Student: What makes this site chemically awkward? It looks like a greasy strip on a helical protein, hemmed in by charges of both signs, so a binder has to fill the oily part and still answer the charges. The target is a DUF904 domain-containing protein from Actinomycetota, and the binder is a nanobody.
Target sequence: MKIISKAELSSLKTQVESLLAALIEINDQSSSEDEINASNRNLLETERHLRGALRELEHLSKGL
Starting nanobody: QVQLQESGGGLVQAGGSLRLSCAASERKFSEYAVGWFRQGPGKEREFAAAISRGSGSTYYADSVKGRFTISRDNDKNTVYLQMNSLKPDDTAVYYCAAAPFLSPRLIGYEDEYDYWGQGTQVTVSS

Here is the predicted structure of the unmutated complex.
């Protein structure tokens, strides 16, 4: 069974957080009137999935 | 992991004011969007107000605009809901909810919030 180190886990969490911060700024800027509805939906779904990943990484942190 | 604790609820006369607080256990609370949701008697829970992460843009349901003000003190890991000009229809259990890195476009949707307090009762008598 492979064990992730605290340092590796911290690095993964930081990278996901950085992606989320950048994506939120992009999502905040793309607010005009649904000209990009398909892309807007995909970006919001990407945000939701990255928050899900962050939740899983937080859960793993409790196990260490 | 984030524990949220609401306070400040109570009984108040119509036209009165209350200030709710939502205190968090985690030091990085500034990265969380915080929303207030309320559930009146026999009603579904509904969005009232929210503040985005950081220094925070604010968002309000139409039913509370101009009467409620949300703010945050990141140094104290606390979000406040100032409720003025209260009406009997504002009677509800008020819930504080939080999610890290939540986009303002999603801030009004309760299903997007990860952590929830136990709620504080606000009762506005006529």
């Amino acid at each position: 069974m492979k064990i992730i180190s605290k340092a590796e886990l911290s690095s993964l969490k930081t990278q996901v957080e950085s992606l989320l911060a950048a994506l939120i700024e992009i999502n905040d800027q793309s607010s005009s009137e649904d000209e990009i509805n398909a892309s807007n939906r995909n970006l919001l779904e990407t945000e939701r999935h990255l928050r899900g990943a962050l939740r899983e990484l937080e859960h793993l942190s409790k196990g260490l | 992991q984030v524990q949220l604790q609401e306070s400040g609820g109570g009984l108040v006369q119509a036209g009165g004011s209350l200030r709710l607080s939502c205190a968090a256990s985690e030091r990085k609370f500034s990265e969380y969007a915080v929303g207030w949701f309320r559930q009146g008697p026999g009603k579904e829970r509904e969005f009232a107000a929210a503040i985005s992460r950081g220094s925070g843009s604010t968002y309000y349901a139409d039913s509370v605009k101009g009467r409620f003000t949300i703010s945050r003190d990141n140094d104290k890991n606390t979000v406040y809901l100032q409720m003025n000009s209260l009406k009997p229809d504002d009677t509800a259990v008020y819930y504080c909810a939080a999610a890290p890195f939540l986009s303002p476009r999603l801030i009004g949707y309760e299903d997007e919030y990860d952590y929830w307090g136990q709620g504080t009762q606000v009762t506005v008598s006529s």

Tutor: That is the problem. The target's Leu20, Ala21, Ile24, Leu44 and Leu54 form the oily part. Around them lie acids such as Glu25, Asp28 and Glu47, and bases such as Arg48, Arg51 and Arg55. The nanobody meets them largely with its third loop, CDR3. Residues are counted straight along each chain, not by an antibody scheme. In what follows, the residues we mutate are the nanobody's and the residues they touch are the target's. Every structure, and every gain, loss or standstill in binding, is a computed estimate, not a measurement.

Student: Take valine in place of Phe101 and glutamine in place of Arg105, both in CDR3. Phe101 lies against Glu17, Leu20, Ala21, Ile24 and Leu54, while Arg105 only grazes the area around Asn27, Ser30, Ser31, Asn40 and Leu44. Is the target bound less tightly?

Tutor: Yes, less tightly, by the prediction, so the starting design remains the running best. The variant has no reliable modelled pose, so its new contacts can't be read. Valine is smaller than phenylalanine and probably fills the oily patch less well, though the glutamine may share the blame.

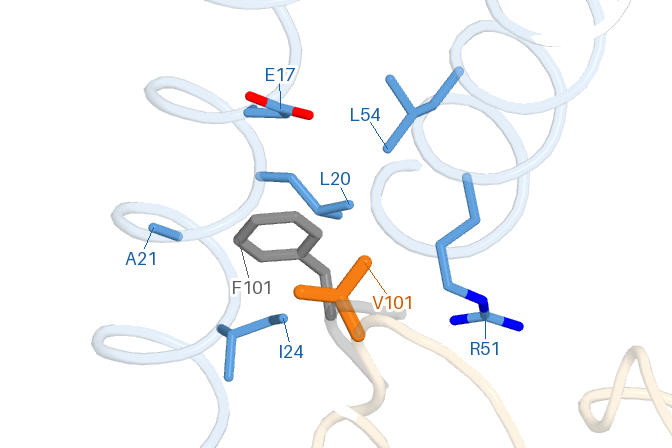
Valine in place of Phe101, near the target's Glu17, Leu20, Ala21, Ile24, Arg51 and Leu54; the old side chain is gray, the new one orange and the target's residues blue. These views use one predicted model apiece and draw its polar contacts as dashes; some don't hold up in repeat predictions, and the text doesn't count them.

Student: Now lysine in place of Phe101, glutamate in place of Leu102 and lysine in place of Arg105. Leu102 makes only slight contact with Ile24, Glu47 and Arg51; the other two sit as before. Is complex formation favoured or disfavoured?

Tutor: Disfavoured, according to the prediction, and the running best is unchanged. Again the pose is too uncertain to interpret. A likely reason is that lysine puts a charge where Phe101 met mostly oily side chains, but three mutations came together.

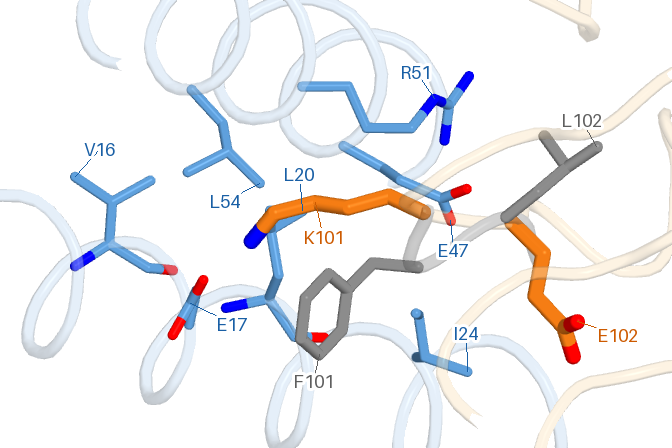
Lysine in place of Phe101 and glutamate in place of Leu102, laid onto the earlier design's pose near the target's Leu20, Ile24, Glu47, Arg51 and Leu54.

Student: What about glutamine in place of Pro100, tryptophan in place of Phe101 and proline in place of Glu112? Pro100 just reaches Arg51. Glu112 rests on Arg48 and forms salt bridges with Arg48 and Arg51. Do we lose affinity?

Tutor: Yes, affinity is predicted to fall, and the running best stays. No trustworthy pose shows where the new residues go. Proline has no charge to offer the two arginines, which may account for the loss. Whether tryptophan hurts by itself can't be told from this variant.

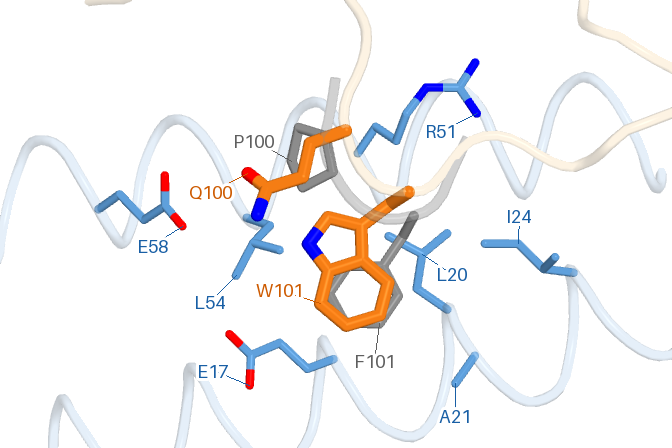
Tryptophan in place of Phe101 and glutamine in place of Pro100, near the target's Glu17, Leu20, Ile24, Arg51 and Leu54.

Student: Try valine in place of Phe101 again, this time with threonine in place of Asp114. Asp114 lies along Arg55 and makes a salt bridge with it. Will the target be held less tightly?

Tutor: Yes, less tightly in the prediction; the running best is kept. The contacts can't be read here either. Threonine is neutral, so it can't replace the salt bridge to Arg55, and valine again offers less bulk than phenylalanine. Either could be responsible.

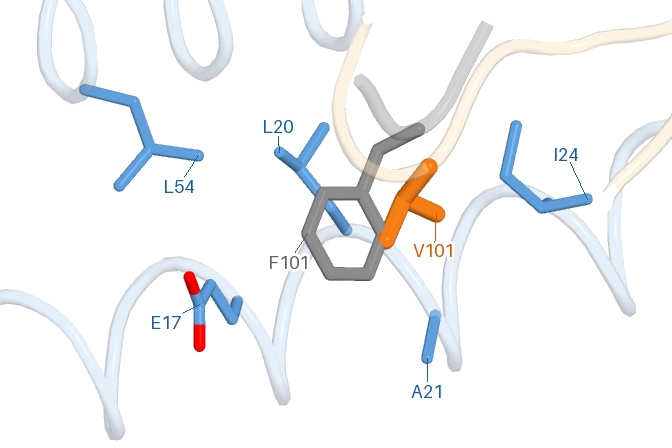
Valine in place of Phe101, near the target's Glu17, Leu20, Ala21, Ile24 and Leu54.

Student: Next, serine in place of Pro104 and leucine in place of Arg105. Pro104 sits against Asp28, and Arg105 has only its loose contacts. Does this favour the complex or disfavour it?

Tutor: It is predicted to favour it, so this variant becomes the running best. Ser104 hydrogen-bonds to Asp28 through its backbone and makes a further hydrogen bond to the same residue. Leu105 settles against Asp34, Glu35 and Leu44. Elsewhere, Phe101 gains a backbone hydrogen bond to Arg51, and Ser103 gains contact with Ile24 and another hydrogen bond to Glu47. Asp114 keeps its salt bridge but lies less closely on Arg55. A polar residue beside Asp28 and an oily one beside Leu44 both make sense, and the credit can't be divided.

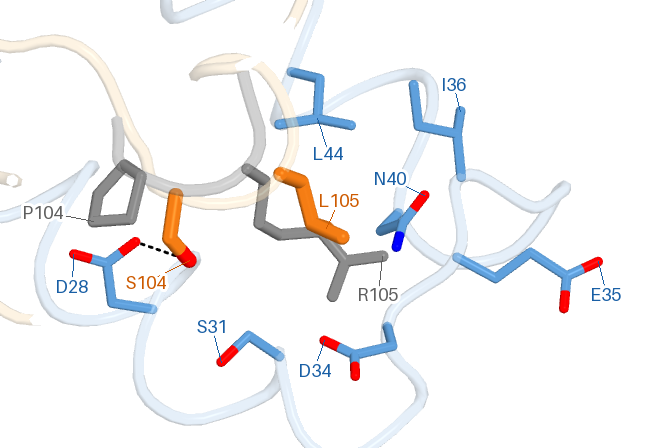
Leucine in place of Arg105 and serine in place of Pro104, near the target's Asp28, Asp34, Glu35 and Leu44.

Student: Then threonine in place of Ser103 and asparagine in place of Asp114. Ser103 touches Ile24 and hydrogen-bonds to Glu47, through its backbone and once more besides. Asp114 has its salt bridge to Arg55. Do we lose affinity?

Tutor: Yes, a loss is predicted, and the running best stands. The model gives no dependable pose. Asparagine is close to aspartate in size but carries no charge, so losing the Arg55 salt bridge is a plausible cause. Threonine's part is unclear.

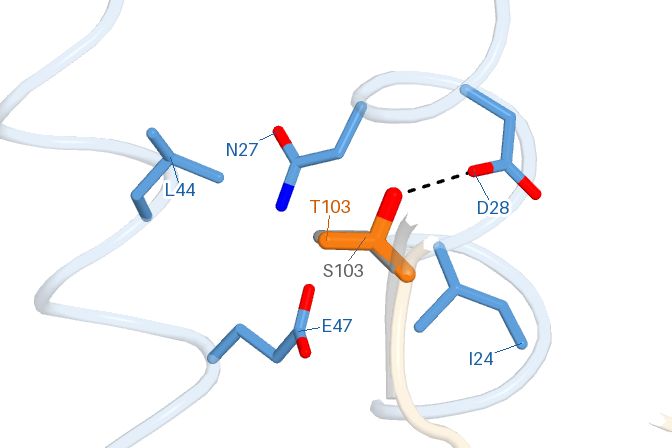
Threonine in place of Ser103, near the target's Ile24, Asn27, Asp28, Leu44 and Glu47.

Student: Suppose tyrosine goes in place of Leu102 and asparagine in place of Ser103. Leu102 still has only light contact with Ile24, Glu47 and Arg51, and Ser103 is as just described. Is binding weaker?

Tutor: Yes, much weaker, the prediction says, so neither mutation is carried forward. With no firm pose, the cause has to be guessed: both new side chains are larger than the old ones and may crowd the site.

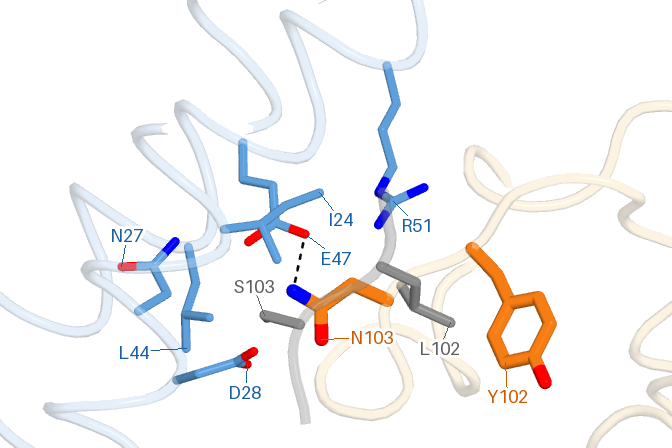
Asparagine in place of Ser103 and tyrosine in place of Leu102, near the target's Ile24, Asp28, Glu47 and Arg51.

Student: Consider serine in place of Arg53, which is in CDR2 and leans on Ile24, with phenylalanine in place of Leu105, which lies against Asp34, Glu35 and Leu44. Is formation of the complex helped or hindered?

Tutor: Hindered, in the prediction, and the running best does not change. The pose is not clear enough to show new contacts. Serine is far shorter than arginine and probably gives up the reach to Ile24, but phenylalanine could also be at fault.

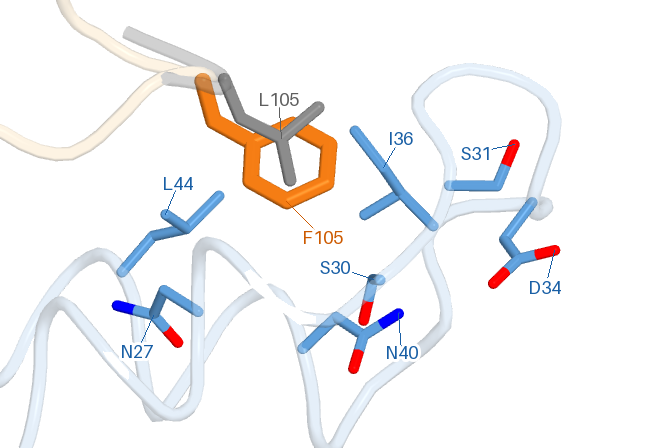
Phenylalanine in place of Leu105, near the target's Asn27, Asp34, Ile36, Asn40 and Leu44.

Student: And leucine in place of Phe101, arginine in place of Leu102 and phenylalanine in place of Leu105? Phe101 covers its oily patch and has the backbone hydrogen bond to Arg51; the other two are as before. Does affinity drop?

Tutor: Yes, by a large margin in the prediction, so the running best stays put. The new contacts can't be resolved. Leucine is oily but lacks an aromatic ring, which may matter at 101. With three mutations at once, that remains a suspicion.

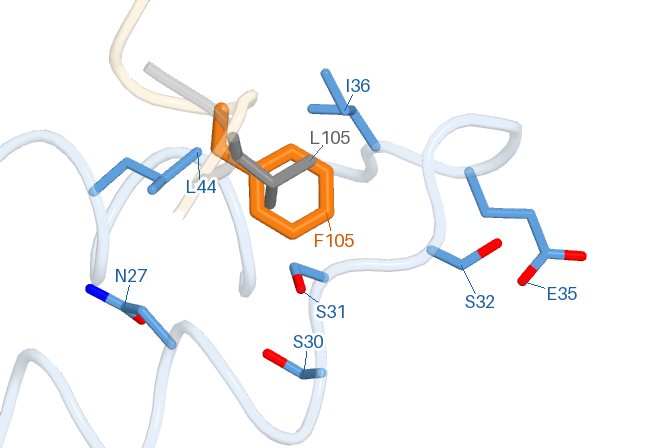
Phenylalanine in place of Leu105, near the target's Asn27, Ser30, Glu35, Ile36 and Leu44.

Student: Now tyrosine in place of Phe101, phenylalanine in place of Tyr109 and aspartate in place of Glu112. Tyr109 rests on Ile36, and Glu112 has its salt bridges to Arg48 and Arg51. Is the target bound less tightly?

Tutor: No, more tightly, by the prediction, and this variant is the new running best. All three residues keep the contacts of those they replace, as one might expect when rings replace rings and an acid replaces an acid. The only addition is Gln1 touching Lys62, so the contacts explain little of the gain.

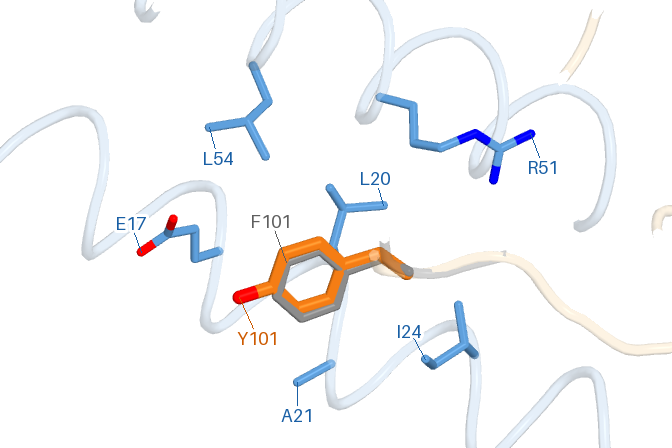
Tyrosine in place of Phe101, near the target's Glu17, Leu20, Ala21, Ile24, Arg51 and Leu54.

Student: How about threonine in place of Arg53 and tyrosine in place of Pro100? Arg53 now touches Ile24 and forms salt bridges with Glu25 and Asp28, while Pro100 hardly meets Arg51. Is the complex favoured or disfavoured?

Tutor: Disfavoured, the model predicts, so the running best holds. Tyr100 does find partners: it hydrogen-bonds to Glu17, lies on Glu17 and Leu54, and makes a backbone hydrogen bond to Arg51. Leu102, Leu105 and Asp112 each pick up a contact too. But Thr53 has no lasting one, Tyr101 leaves Leu54, Leu105 leaves Glu35 and Gln1 leaves Lys62. Uncharged threonine can't form Arg53's two salt bridges, and the new contacts probably don't repay that.

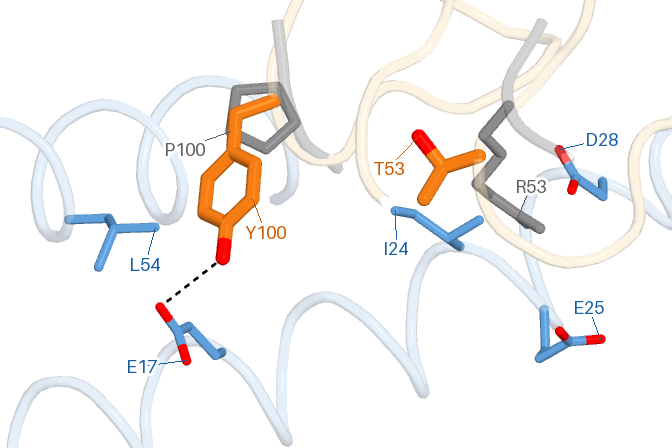
Tyrosine in place of Pro100 and threonine in place of Arg53, near the target's Glu17, Ile24, Glu25, Asp28 and Leu54.

Student: Tyrosine in place of Arg53, then, with proline in place of Ser103. Arg53 has the same salt bridges, and Ser103 its hydrogen bonds to Glu47 and contact with Ile24. Do we lose affinity?

Tutor: Yes, a great deal, on the prediction, and the running best is retained. There is no solid pose to inspect. Tyrosine has size but no positive charge for Glu25 and Asp28, and proline lacks serine's hydroxyl. Which matters more is unknown.

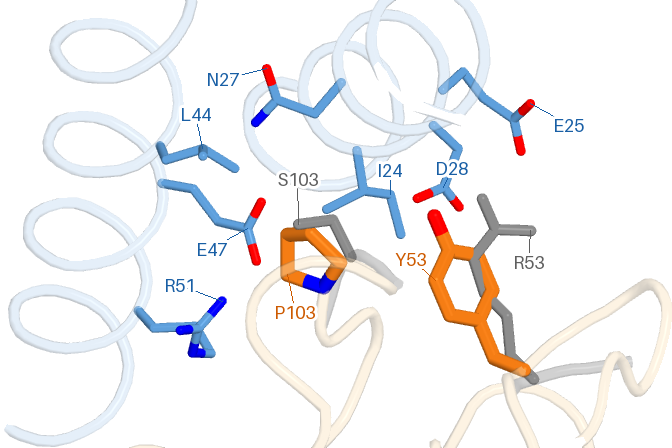
Proline in place of Ser103 and tyrosine in place of Arg53, laid onto the earlier design's pose near the target's Ile24, Glu25, Asp28 and Glu47.

Student: Put valine in place of Arg53 and leucine in place of Asp112, which rests on Arg48 and bridges to Arg48 and Arg51. Is the target held less tightly?

Tutor: Yes, far less tightly, as predicted, so the running best is still the same. The pose is too doubtful to read. Both mutations swap a charged residue for an oily one, which would remove salt bridges at two places.

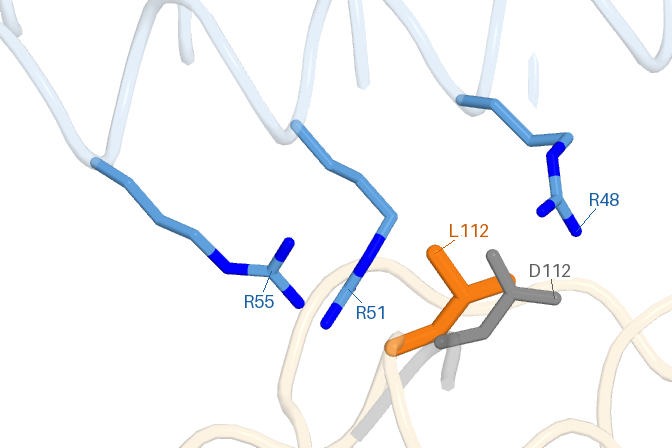
Leucine in place of Asp112, near the target's Arg48, Arg51 and Arg55.

Student: Lysine in place of Ser104 and serine in place of Asp111. Ser104 has its backbone hydrogen bond to Asp28; Asp111 has no lasting contact with the target. Does complex formation gain or suffer?

Tutor: It gains, in the prediction, and this variant takes over as the running best. Lys104 keeps the backbone hydrogen bond and also lies against Asp28. Ser111 still touches nothing, and Gln1 loses Lys62. A positive side chain beside a negative one is the likely benefit, though the share due to Ser111 is unknown.

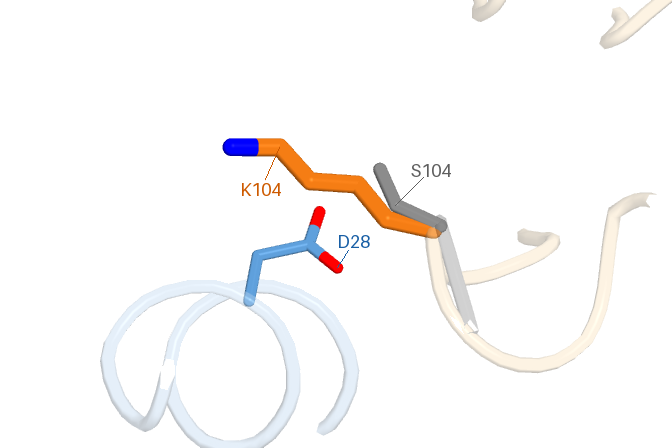
Lysine in place of Ser104, near the target's Asp28.

Student: Asparagine in place of Ser57, in CDR2, and isoleucine in place of Leu102. Ser57 makes no lasting contact, and Leu102 only its light ones. Is affinity lost?

Tutor: Yes, some is predicted to go, and the running best remains. Asn57 still finds no partner, and Ile102 lies on Arg51. Meanwhile Arg53 loses its contact with Ile24 and its salt bridge to Glu25. That loss of a charge pairing may outweigh the gain at Arg51, but why Arg53 moves is not evident.

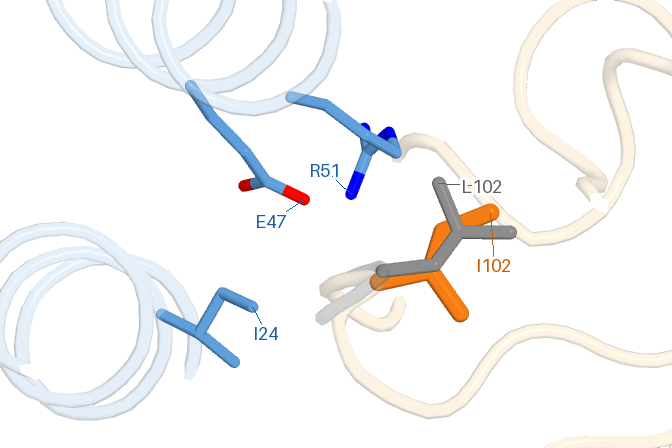
Isoleucine in place of Leu102, near the target's Ile24, Glu47 and Arg51.

Student: Valine in place of Ile107 and arginine in place of Gly108, neither of which has a lasting contact with the target. Is binding any less tight?

Tutor: No, tighter, the prediction says, and this becomes the running best. Neither new residue touches the target. The one change is that Tyr101 now also lies on Arg51. That is too little to explain the result with confidence.

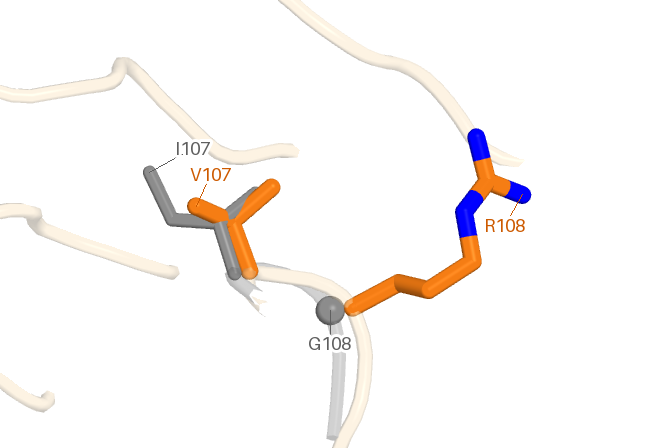
Arginine in place of Gly108 and valine in place of Ile107, with no target residue close enough to be drawn.

Student: Histidine in place of Arg53 and leucine in place of Lys104. Arg53 touches Ile24 and bridges to Glu25 and Asp28. Lys104 lies on Asp28, with one hydrogen bond from its backbone and one from its side chain to Asp28's backbone. Is the complex favoured or disfavoured?

Tutor: Strongly disfavoured, by the prediction, so both mutations are dropped. His53 has only a faint contact with Asp28. Leu104 keeps the backbone hydrogen bond and the contact but not the side chain's bond, and Tyr101 loses Ala21 and Arg51. Histidine is shorter than arginine and less reliably charged, and leucine has no charge at all, so the acids are probably poorly answered.

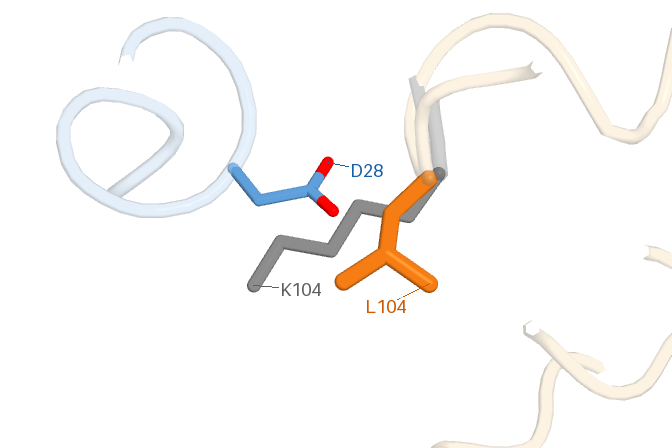
Leucine in place of Lys104, near the target's Asp28.

Student: Lysine in place of Leu105 and glycine in place of Asp112. Leu105 lies against Asp34, Glu35 and Leu44; Asp112 has its salt bridges to Arg48 and Arg51. Do we lose affinity?

Tutor: Yes, heavily, in the prediction, and the running best is untouched. Lys105 gains hydrogen bonds to Ser30 and to the backbones of Asn27 and Ser32, and rests on Glu33 and Leu44. Gly112 only skims Arg51 and Arg55, while Arg53 loses Ile24 and Tyr101 loses Ala21. Glycine has no side chain to pair with the arginines, which probably costs more than Lys105 gains.

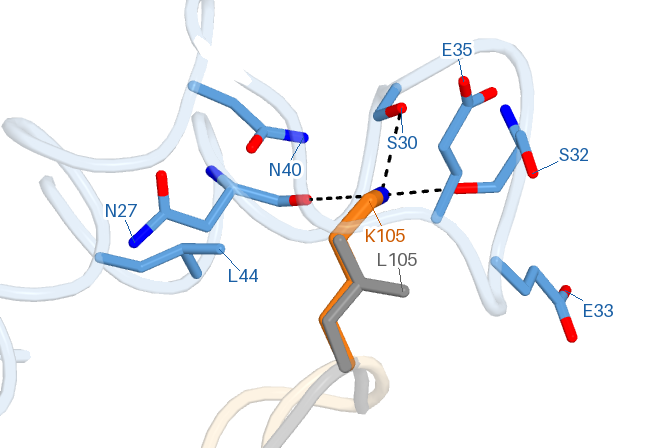
Lysine in place of Leu105, near the target's Asn27, Ser30, Ser32, Glu33 and Leu44.

Student: Which design is the overall best, then?

Tutor: The one with Val107 and Arg108, which also carries Tyr101, Lys104, Leu105, Phe109, Ser111 and Asp112 from the earlier gains. It is predicted to bind far better than the start, with moderate confidence in its modelled interface.
Final nanobody: QVQLQESGGGLVQAGGSLRLSCAASERKFSEYAVGWFRQGPGKEREFAAAISRGSGSTYYADSVKGRFTISRDNDKNTVYLQMNSLKPDDTAVYYCAAAPYLSKLLVRFESDYDYWGQGTQVTVSS

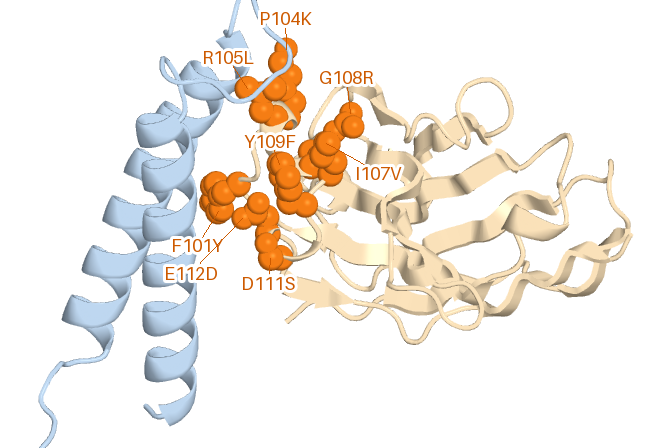
The whole final complex, with the target pale blue, the binder pale orange and the side chains that differ from the start as orange spheres.

Student: So what does this target want from a binder?

Tutor: The predictions favor an aromatic ring at 101, over Leu20, Ala21, Ile24 and Leu54. Phenylalanine and tyrosine both serve, while valine, leucine and lysine appear only in weaker variants. So does tryptophan, so a ring alone may not be enough. At 105 they favor leucine, against Leu44; glutamine, lysine and phenylalanine did worse, always in company.

The charges need matching. Arg53 faces Glu25 and Asp28, and serine, threonine, tyrosine, valine and histidine all came with losses there. Position 104 suits lysine beside Asp28. Position 112 wants an acid for Arg48 and Arg51: glutamate and aspartate work, but proline, leucine and glycine coincide with losses. Asp114 pairs with Arg55, and neither threonine nor asparagine held up in its place.

Ser103, at Ile24 and Glu47, is best left small and polar, since threonine, asparagine and proline all came with losses. Leu102 is also best kept, and a ring at 109 suits Ile36. Avoid neutral residues where a salt bridge stands, and charge on the oily patch. Most of these mutations were made in combination, so each lesson is a lean, not a proof, and whether any of these designs really binds is unknown.